The target is a calcium-binding protein from Microvirga, or possibly one domain of it: MAMIVDTPRFTNSGTIYGDLQLGEGSNYLDTRKGFIFGKISALGGNDTVLGGTRSEAIDGGAGNDKLDGGQGSDKLTGGEGKDTLIGGLGKDSFVFKASAVAENADIIRDFSSKDDTFRISLEFFTNVGSKGKLGSDAFHQGTKAADAEDRIIYHKASGSLYYDPDGSGAEAQVKIATLSNKAAVALSDFIIF

The starting design is a minibinder of 63 residues: MRALELVAVSADGEERTFYVPVGRTLSVNEPDYAFRAAVDGESVTLNPLSPNVRPMRARFVDR

A model of the two together, with the target as the first chain:
Amino acid sequence: MAMIVDTPRFTNSGTIYGDLQLGEGSNYLDTRKGFIFGKISALGGNDTVLGGTRSEAIDGGAGNDKLDGGQGSDKLTGGEGKDTLIGGLGKDSFVFKASAVAENADIIRDFSSKDDTFRISLEFFTNVGSKGKLGSDAFHQGTKAADAEDRIIYHKASGSLYYDPDGSGAEAQVKIATLSNKAAVALSDFIIF
Amino acid sequence: MRALELVAVSADGEERTFYVPVGRTLSVNEPDYAFRAAVDGESVTLNPLSPNVRPMRARFVDR
């Protein structure tokens, strides 16, 4: 059961006990002084979502979205399009659950290897490995895959995170995110689901 | 005239419809429907005053 708010700008300063769904247009949701216990789905359009102090699950949907989790341990799914993701304070998850193409590459502004996690959907990243921890052979720091086993490549100097479906093989790697803060990234930061 | 249409459902399943004209604030302080909704242009501020206010649908309508 979802609350549906089809308005261009919506400020929630109370408590929504279920899921919240926005309209298909470009929407602006400010819930920094409120609580939403369910999933926030922004659907289509270029949306902005400002999360509050609790742990939020936010799905941007289609379009170029800006998602700010605020405080708490947030789960941010950009979706399709080029999204800007801000985890904020707490232990946040950045979820890759859209086709592995450059058009869906997100900007992640504040990743912290100490606190945050990348979650990679096996449905969309079919060669990335098995559910669970990313395999130790699958992660490489550099500009491109070094061997046929590499799947996730991180180039710290540019903040570029890539998926390569066959490693050093013939298929080109695809950028899936830019970490604009150029944070350190470790193998342990990746979970496949 | 544009107004915000709010549809709230009480704990016993009754639907109630409220209309807030643009530029106005509606305060409802009933056991099953406690909220304040303010409409400024295309911006809606909702402050549920009680956990009983759900689910709710909100959209602009012409009337």

The site lies in the strands and loops at the target's N-terminus. The binder meets it mainly with its fifth and sixth strands. Binder Glu42, Val44 and Leu46 form backbone hydrogen bonds along target Arg9, Thr11 and Ser13, while binder Met56 and Ala58 do so with target Ile4 and Asp6.

All structures and binding outcomes here come from computation and are not measurements. Each variant carries one replacement in the binder and is compared with the parent, the best design so far.

Taken on its own, arginine 54 to glutamine appears binding-neutral in the prediction. Arginine at this sixth-strand position has no steady contact with the target, and glutamine only grazes target Tyr17. The positive charge seems dispensable, and the parent stays as it is.

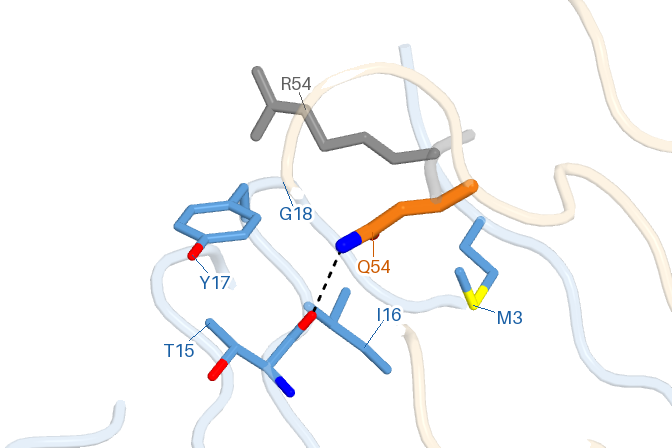
Arginine 54 to glutamine near target Thr15, Ile16 and Tyr17, with the old side chain in gray, the new one in orange and target residues in blue. Only one of the repeated predictions is pictured each time, with dashes for its possible hydrogen bonds; the text goes by what most predictions agree on, which may be fewer bonds.

Once leucine 4 is changed to tyrosine, the predicted interaction is undermined. Leu4, in the binder's first strand, only brushes target Thr7, yet the tyrosine variant cannot be placed on the target with confidence. So light a contact explains little, and the leucine may matter more to the binder's own packing.

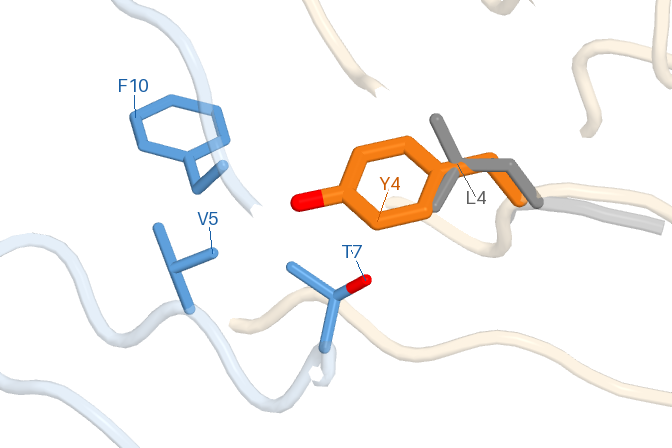
Leucine 4 to tyrosine, with target Val5, Thr7 and Phe10.

For proline 48 to valine, the computed effect is favorable. Proline rests against target Gly14, whereas valine lightly touches both Gly14 and Thr15. These contacts do not account for the gain, but the position is in the fifth strand, and valine's branched side chain suits a strand better than proline's ring. This variant becomes the parent.

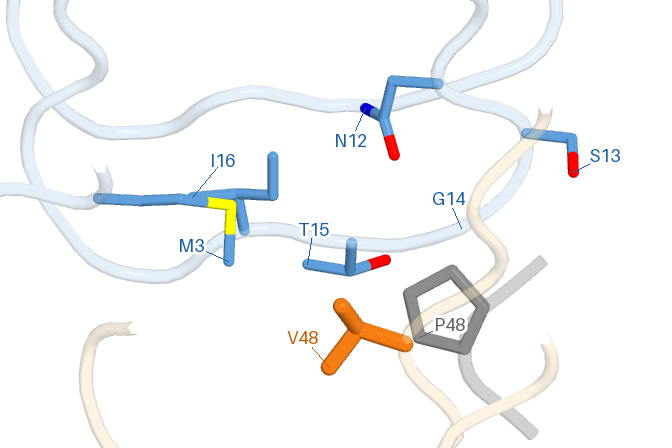
Proline 48 to valine, with target Ser13, Gly14 and Thr15.

Changing serine 43 to tyrosine should make binding much weaker, according to the model. In the parent, this fifth-strand serine just reaches target Arg9. With tyrosine, no reliable bound arrangement emerges, perhaps because a large ring is hard to fit beside the paired backbones.

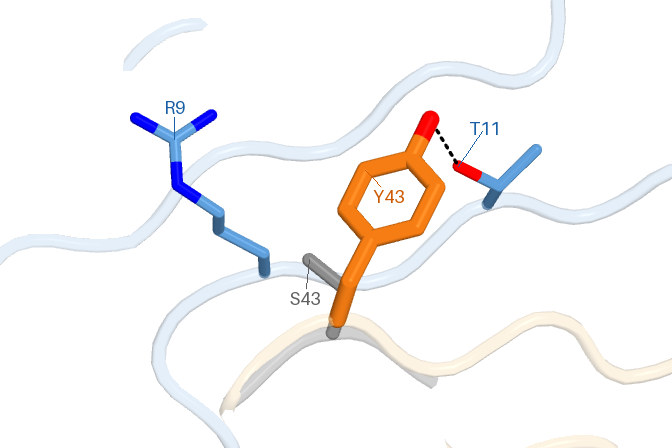
Serine 43 to tyrosine, with target Arg9 and Thr11.

Taken on its own, serine 43 to lysine is predicted to disfavor binding. Lysine lies more fully against target Arg9 than serine does, but this brings two positive charges together. Both larger side chains fare worse here, which suggests that a small one fits best. Ser43 stays.

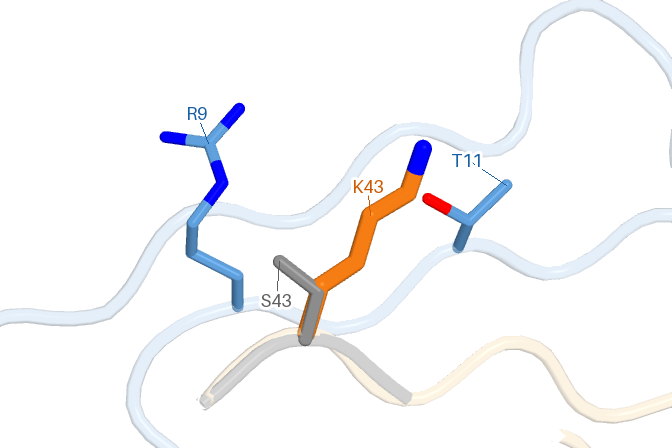
Serine 43 to lysine, with target Arg9 and Thr11.

Once proline 55 becomes glutamate, the modelled interaction is weakened. Pro55, in the sixth strand, packs against target Met1, and the glutamate variant has no dependable placement on the target. A flexible, charged side chain is probably a poor substitute for a rigid, nonpolar ring at this spot.

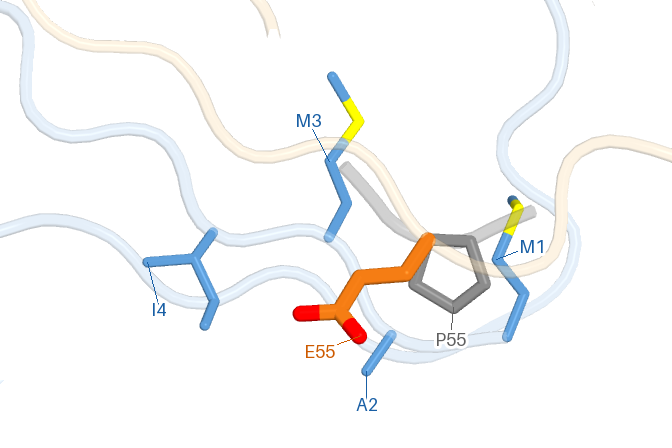
Proline 55 to glutamate, with target Met1, Ala2 and Met3.

The predicted effect of glutamate 42 to aspartate is favorable. Both residues sit against target Pro8 from the loop before the fifth strand. Aspartate also restores the backbone hydrogen bond with target Arg9, which the starting design has but the parent lacks. The same charge on a shorter side chain may let the loop settle into line with the target. Asp42 joins Val48 in the new parent.

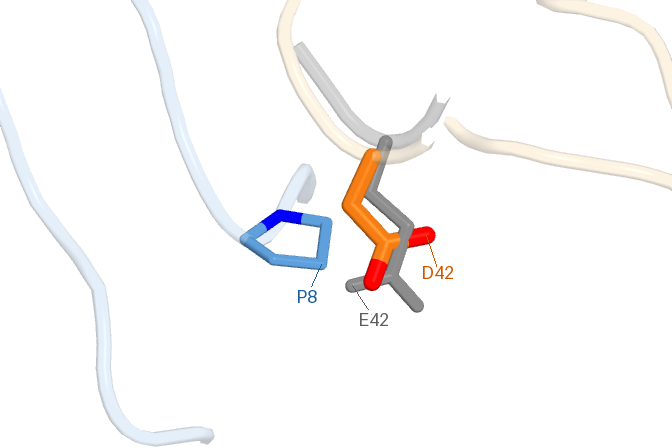
Glutamate 42 to aspartate, with target Pro8.

Introducing asparagine 47 to glutamate is expected to make binding no different. Asparagine, in the fifth strand, skims target Ser13 and Gly14, and glutamate presses more closely on both. Neither target residue offers an opposite charge or much nonpolar surface, which may be why the closer contact earns nothing. The parent keeps Asn47.

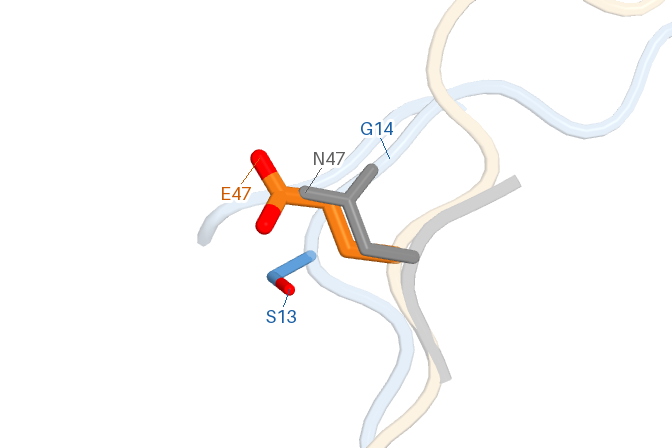
Asparagine 47 to glutamate, with target Ser13 and Gly14.

By itself, arginine 59 to histidine is computed to be binding-neutral. The sixth-strand arginine makes glancing contact with target Asp6 and Thr7. Histidine packs against Asp6, while binder Val44 loses its contact with target Phe10. The gain and loss may cancel, and the replacement is not kept.

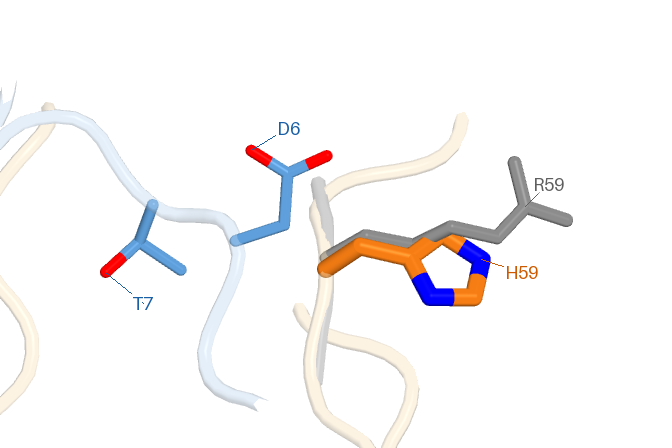
Arginine 59 to histidine, with target Asp6 and Thr7.

Once leucine 46 is replaced by phenylalanine, the predicted interaction suffers. Leu46, in the fifth strand, packs against target Met3 and Phe10 and forms backbone hydrogen bonds with Thr11 and Ser13. Phenylalanine retains all of these, so the contacts alone do not explain the loss. Its flat, bulky ring may fit the space less comfortably.

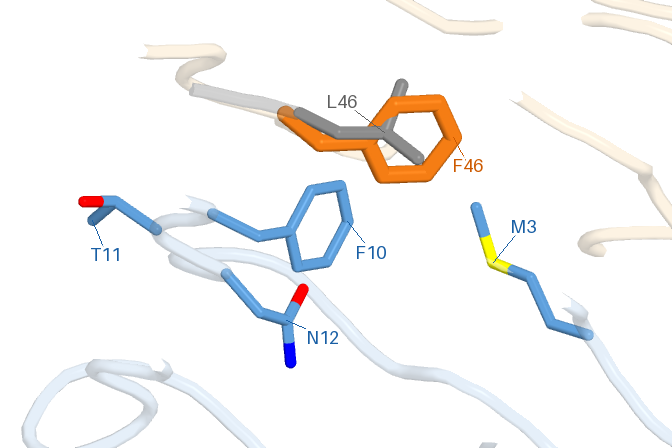
Leucine 46 to phenylalanine, with target Met3, Phe10 and Thr11.

For leucine 46 to glutamate, the modelled effect is strongly unfavorable. Glutamate keeps the backbone bonds and the contact with target Phe10 but loses Met3. Elsewhere, binder Asn47 settles against target Gly14, and binder Asp42 loses its backbone bond with target Arg9. The likely cost is placing a charge, which needs water or a polar partner, against a nonpolar patch.

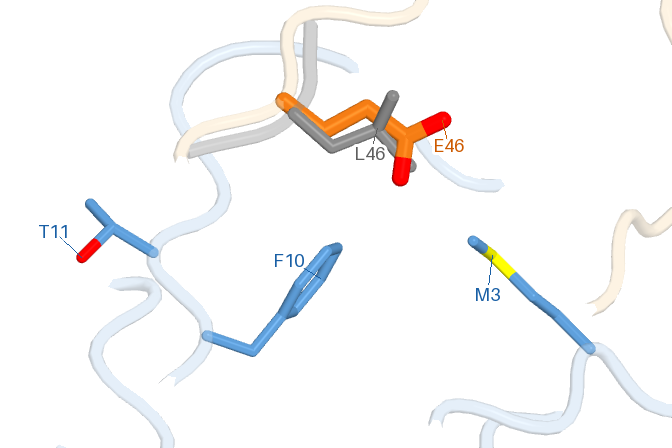
Leucine 46 to glutamate, with target Met3, Phe10 and Thr11.

Changing leucine 46 to alanine is expected to make binding weaker. Alanine still touches target Phe10 but no longer reaches Met3. Its backbone gains a further hydrogen bond to target Ser13, and binder Met56 gains one with target Ala2. These bonds apparently cannot make up for the nonpolar bulk removed, so Leu46 stays.

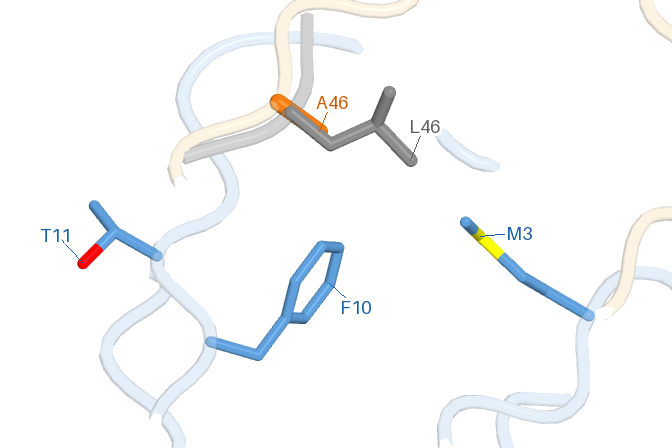
Leucine 46 to alanine, with target Met3, Phe10 and Thr11.

Taken on its own, alanine 58 to proline is predicted to disfavor binding strongly. Ala58 lies against target Val5 and ties the sixth strand to target Ile4 and Asp6 through backbone hydrogen bonds. The proline variant yields no trustworthy complex. Proline has no backbone NH to donate and tends to bend a strand, so it probably breaks this pairing.

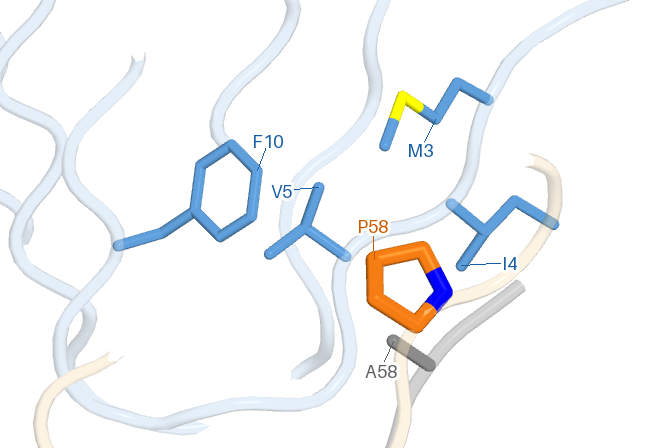
Alanine 58 to proline, with target Ile4, Val5 and Phe10.

Once methionine 56 becomes lysine, the predicted interaction is greatly strengthened. Lysine keeps the sixth strand's backbone bond with target Ile4 but gives up methionine's packing against target Met3. Its neighbors then rearrange. Binder Pro55 leaves target Met1 for Met3 and Ile16, while binder Leu46 loses Met3 and gains a hydrogen bond from its backbone to target Ser13.

Lysine makes no new contact itself, so the benefit is probably indirect: a side chain that prefers water may leave room for the target's N-terminus to settle against Pro55. This variant becomes the parent.

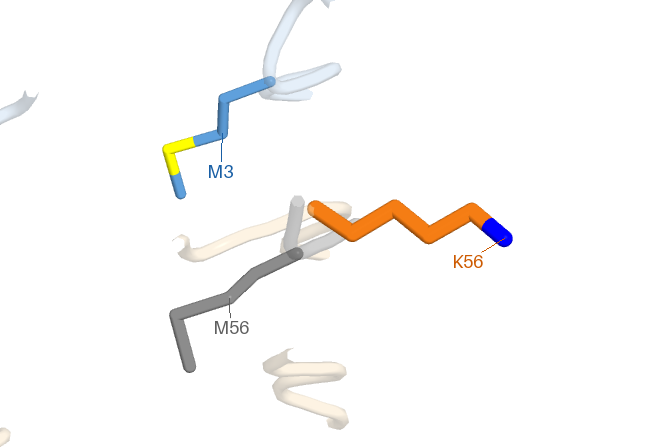
Methionine 56 to lysine, with target Met3.

Arginine 57 to leucine has essentially no computed effect on binding. Arginine, in the sixth strand, brushes target Met3 and Ile4, and leucine packs against Ile4. The two nonpolar side chains are a reasonable match, but their contact may be too exposed to add much. The parent keeps Arg57.

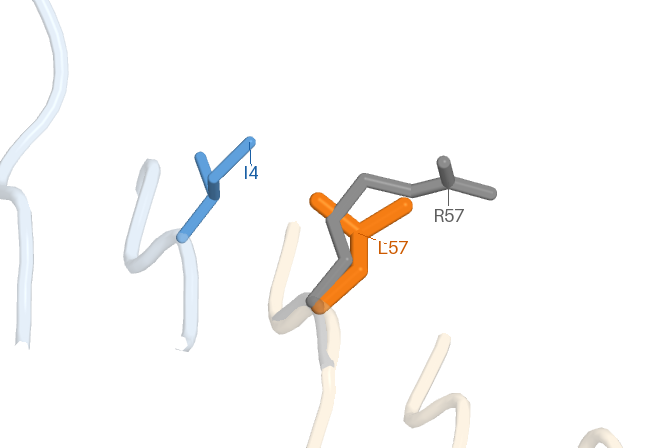
Arginine 57 to leucine, with target Ile4.

Introducing asparagine 47 to histidine should leave predicted binding about the same. Where asparagine barely reaches target Ser13 and Gly14, histidine packs against both and hydrogen-bonds to the backbone and side chain of Ser13. Such bonds may only replace ones otherwise made with water. As with glutamate, added contact here brings no gain, and Asn47 remains.

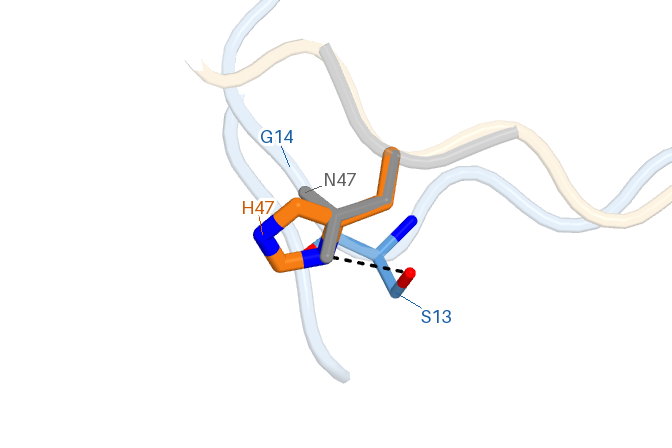
Asparagine 47 to histidine, with target Ser13 and Gly14.

On its own, leucine 46 to serine is computed to disfavor binding strongly. Serine keeps the parent's contact with target Phe10 and its backbone bonds to Thr11 and Ser13, so the loss is not evident from the contacts. A small polar group presumably covers Phe10 poorly. Across the variants at this position, the polar replacements cost more than the nonpolar ones, and none matches leucine.

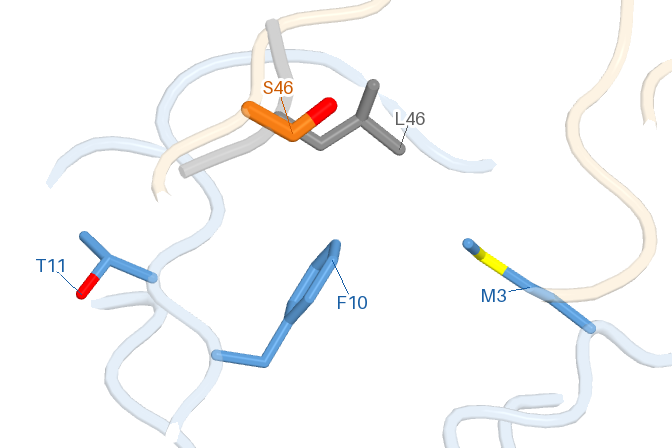
Leucine 46 to serine, with target Met3, Phe10 and Thr11.

Once leucine 4 is changed to threonine, the modelled interaction is undermined. Leucine's slight touch on target Thr7 disappears, and threonine finds no steady contact. Since both a larger and a smaller side chain fare worse, leucine's size and nonpolar character may help support the binder's own structure. Leu4 is kept.

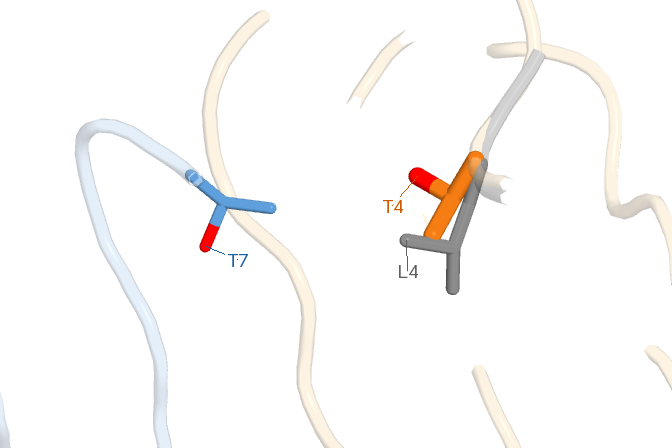
Leucine 4 to threonine, with target Thr7.

The best design overall combines proline 48 to valine, glutamate 42 to aspartate and methionine 56 to lysine. Its interface is modelled with confidence, and it is predicted to bind far better than the starting design: MRALELVAVSADGEERTFYVPVGRTLSVNEPDYAFRAAVDGDSVTLNVLSPNVRPKRARFVDR

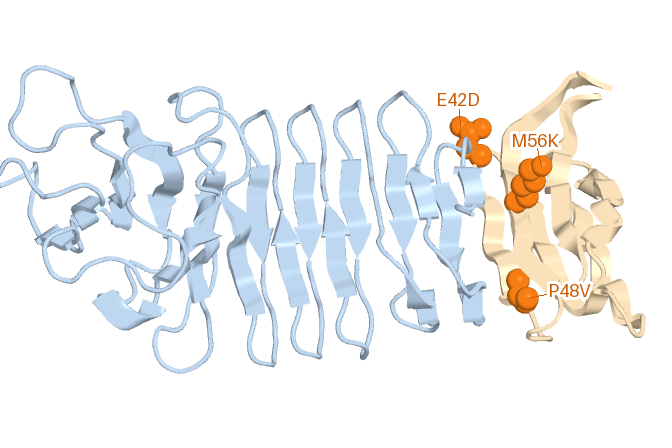
The final complex, with the target in pale blue, the binder in pale orange and the side chains that differ from the start as orange spheres.

For this target, the predictions favor a binder that pairs backbone to backbone along two stretches. Binder positions 42, 44 and 46 bond with target Arg9, Thr11 and Ser13, and positions 56 and 58 with target Ile4 and Asp6. Nonpolar side chains fill in around these bonds. Binder Val44 and Leu46 cover target Phe10, binder Pro55 meets target Met3 and Ile16, and binder Phe60 rests on target Thr7 and Pro8. Binder Thr45 and Pro51 add contacts with target Thr11 and Tyr17.

Among the side chains tried, the predictions prefer leucine at binder positions 4 and 46, the short acid aspartate at 42, a small serine at 43, strand-forming valine at 48, proline at 55 and lysine at 56. Positions 47, 54, 57 and 59 tolerate the replacements tried, but extra contact there brings no computed gain. The choices to avoid are proline at 58, bulk or positive charge at 43, glutamate at 55, tyrosine or threonine at 4, and an aromatic, very small or, above all, polar side chain at 46.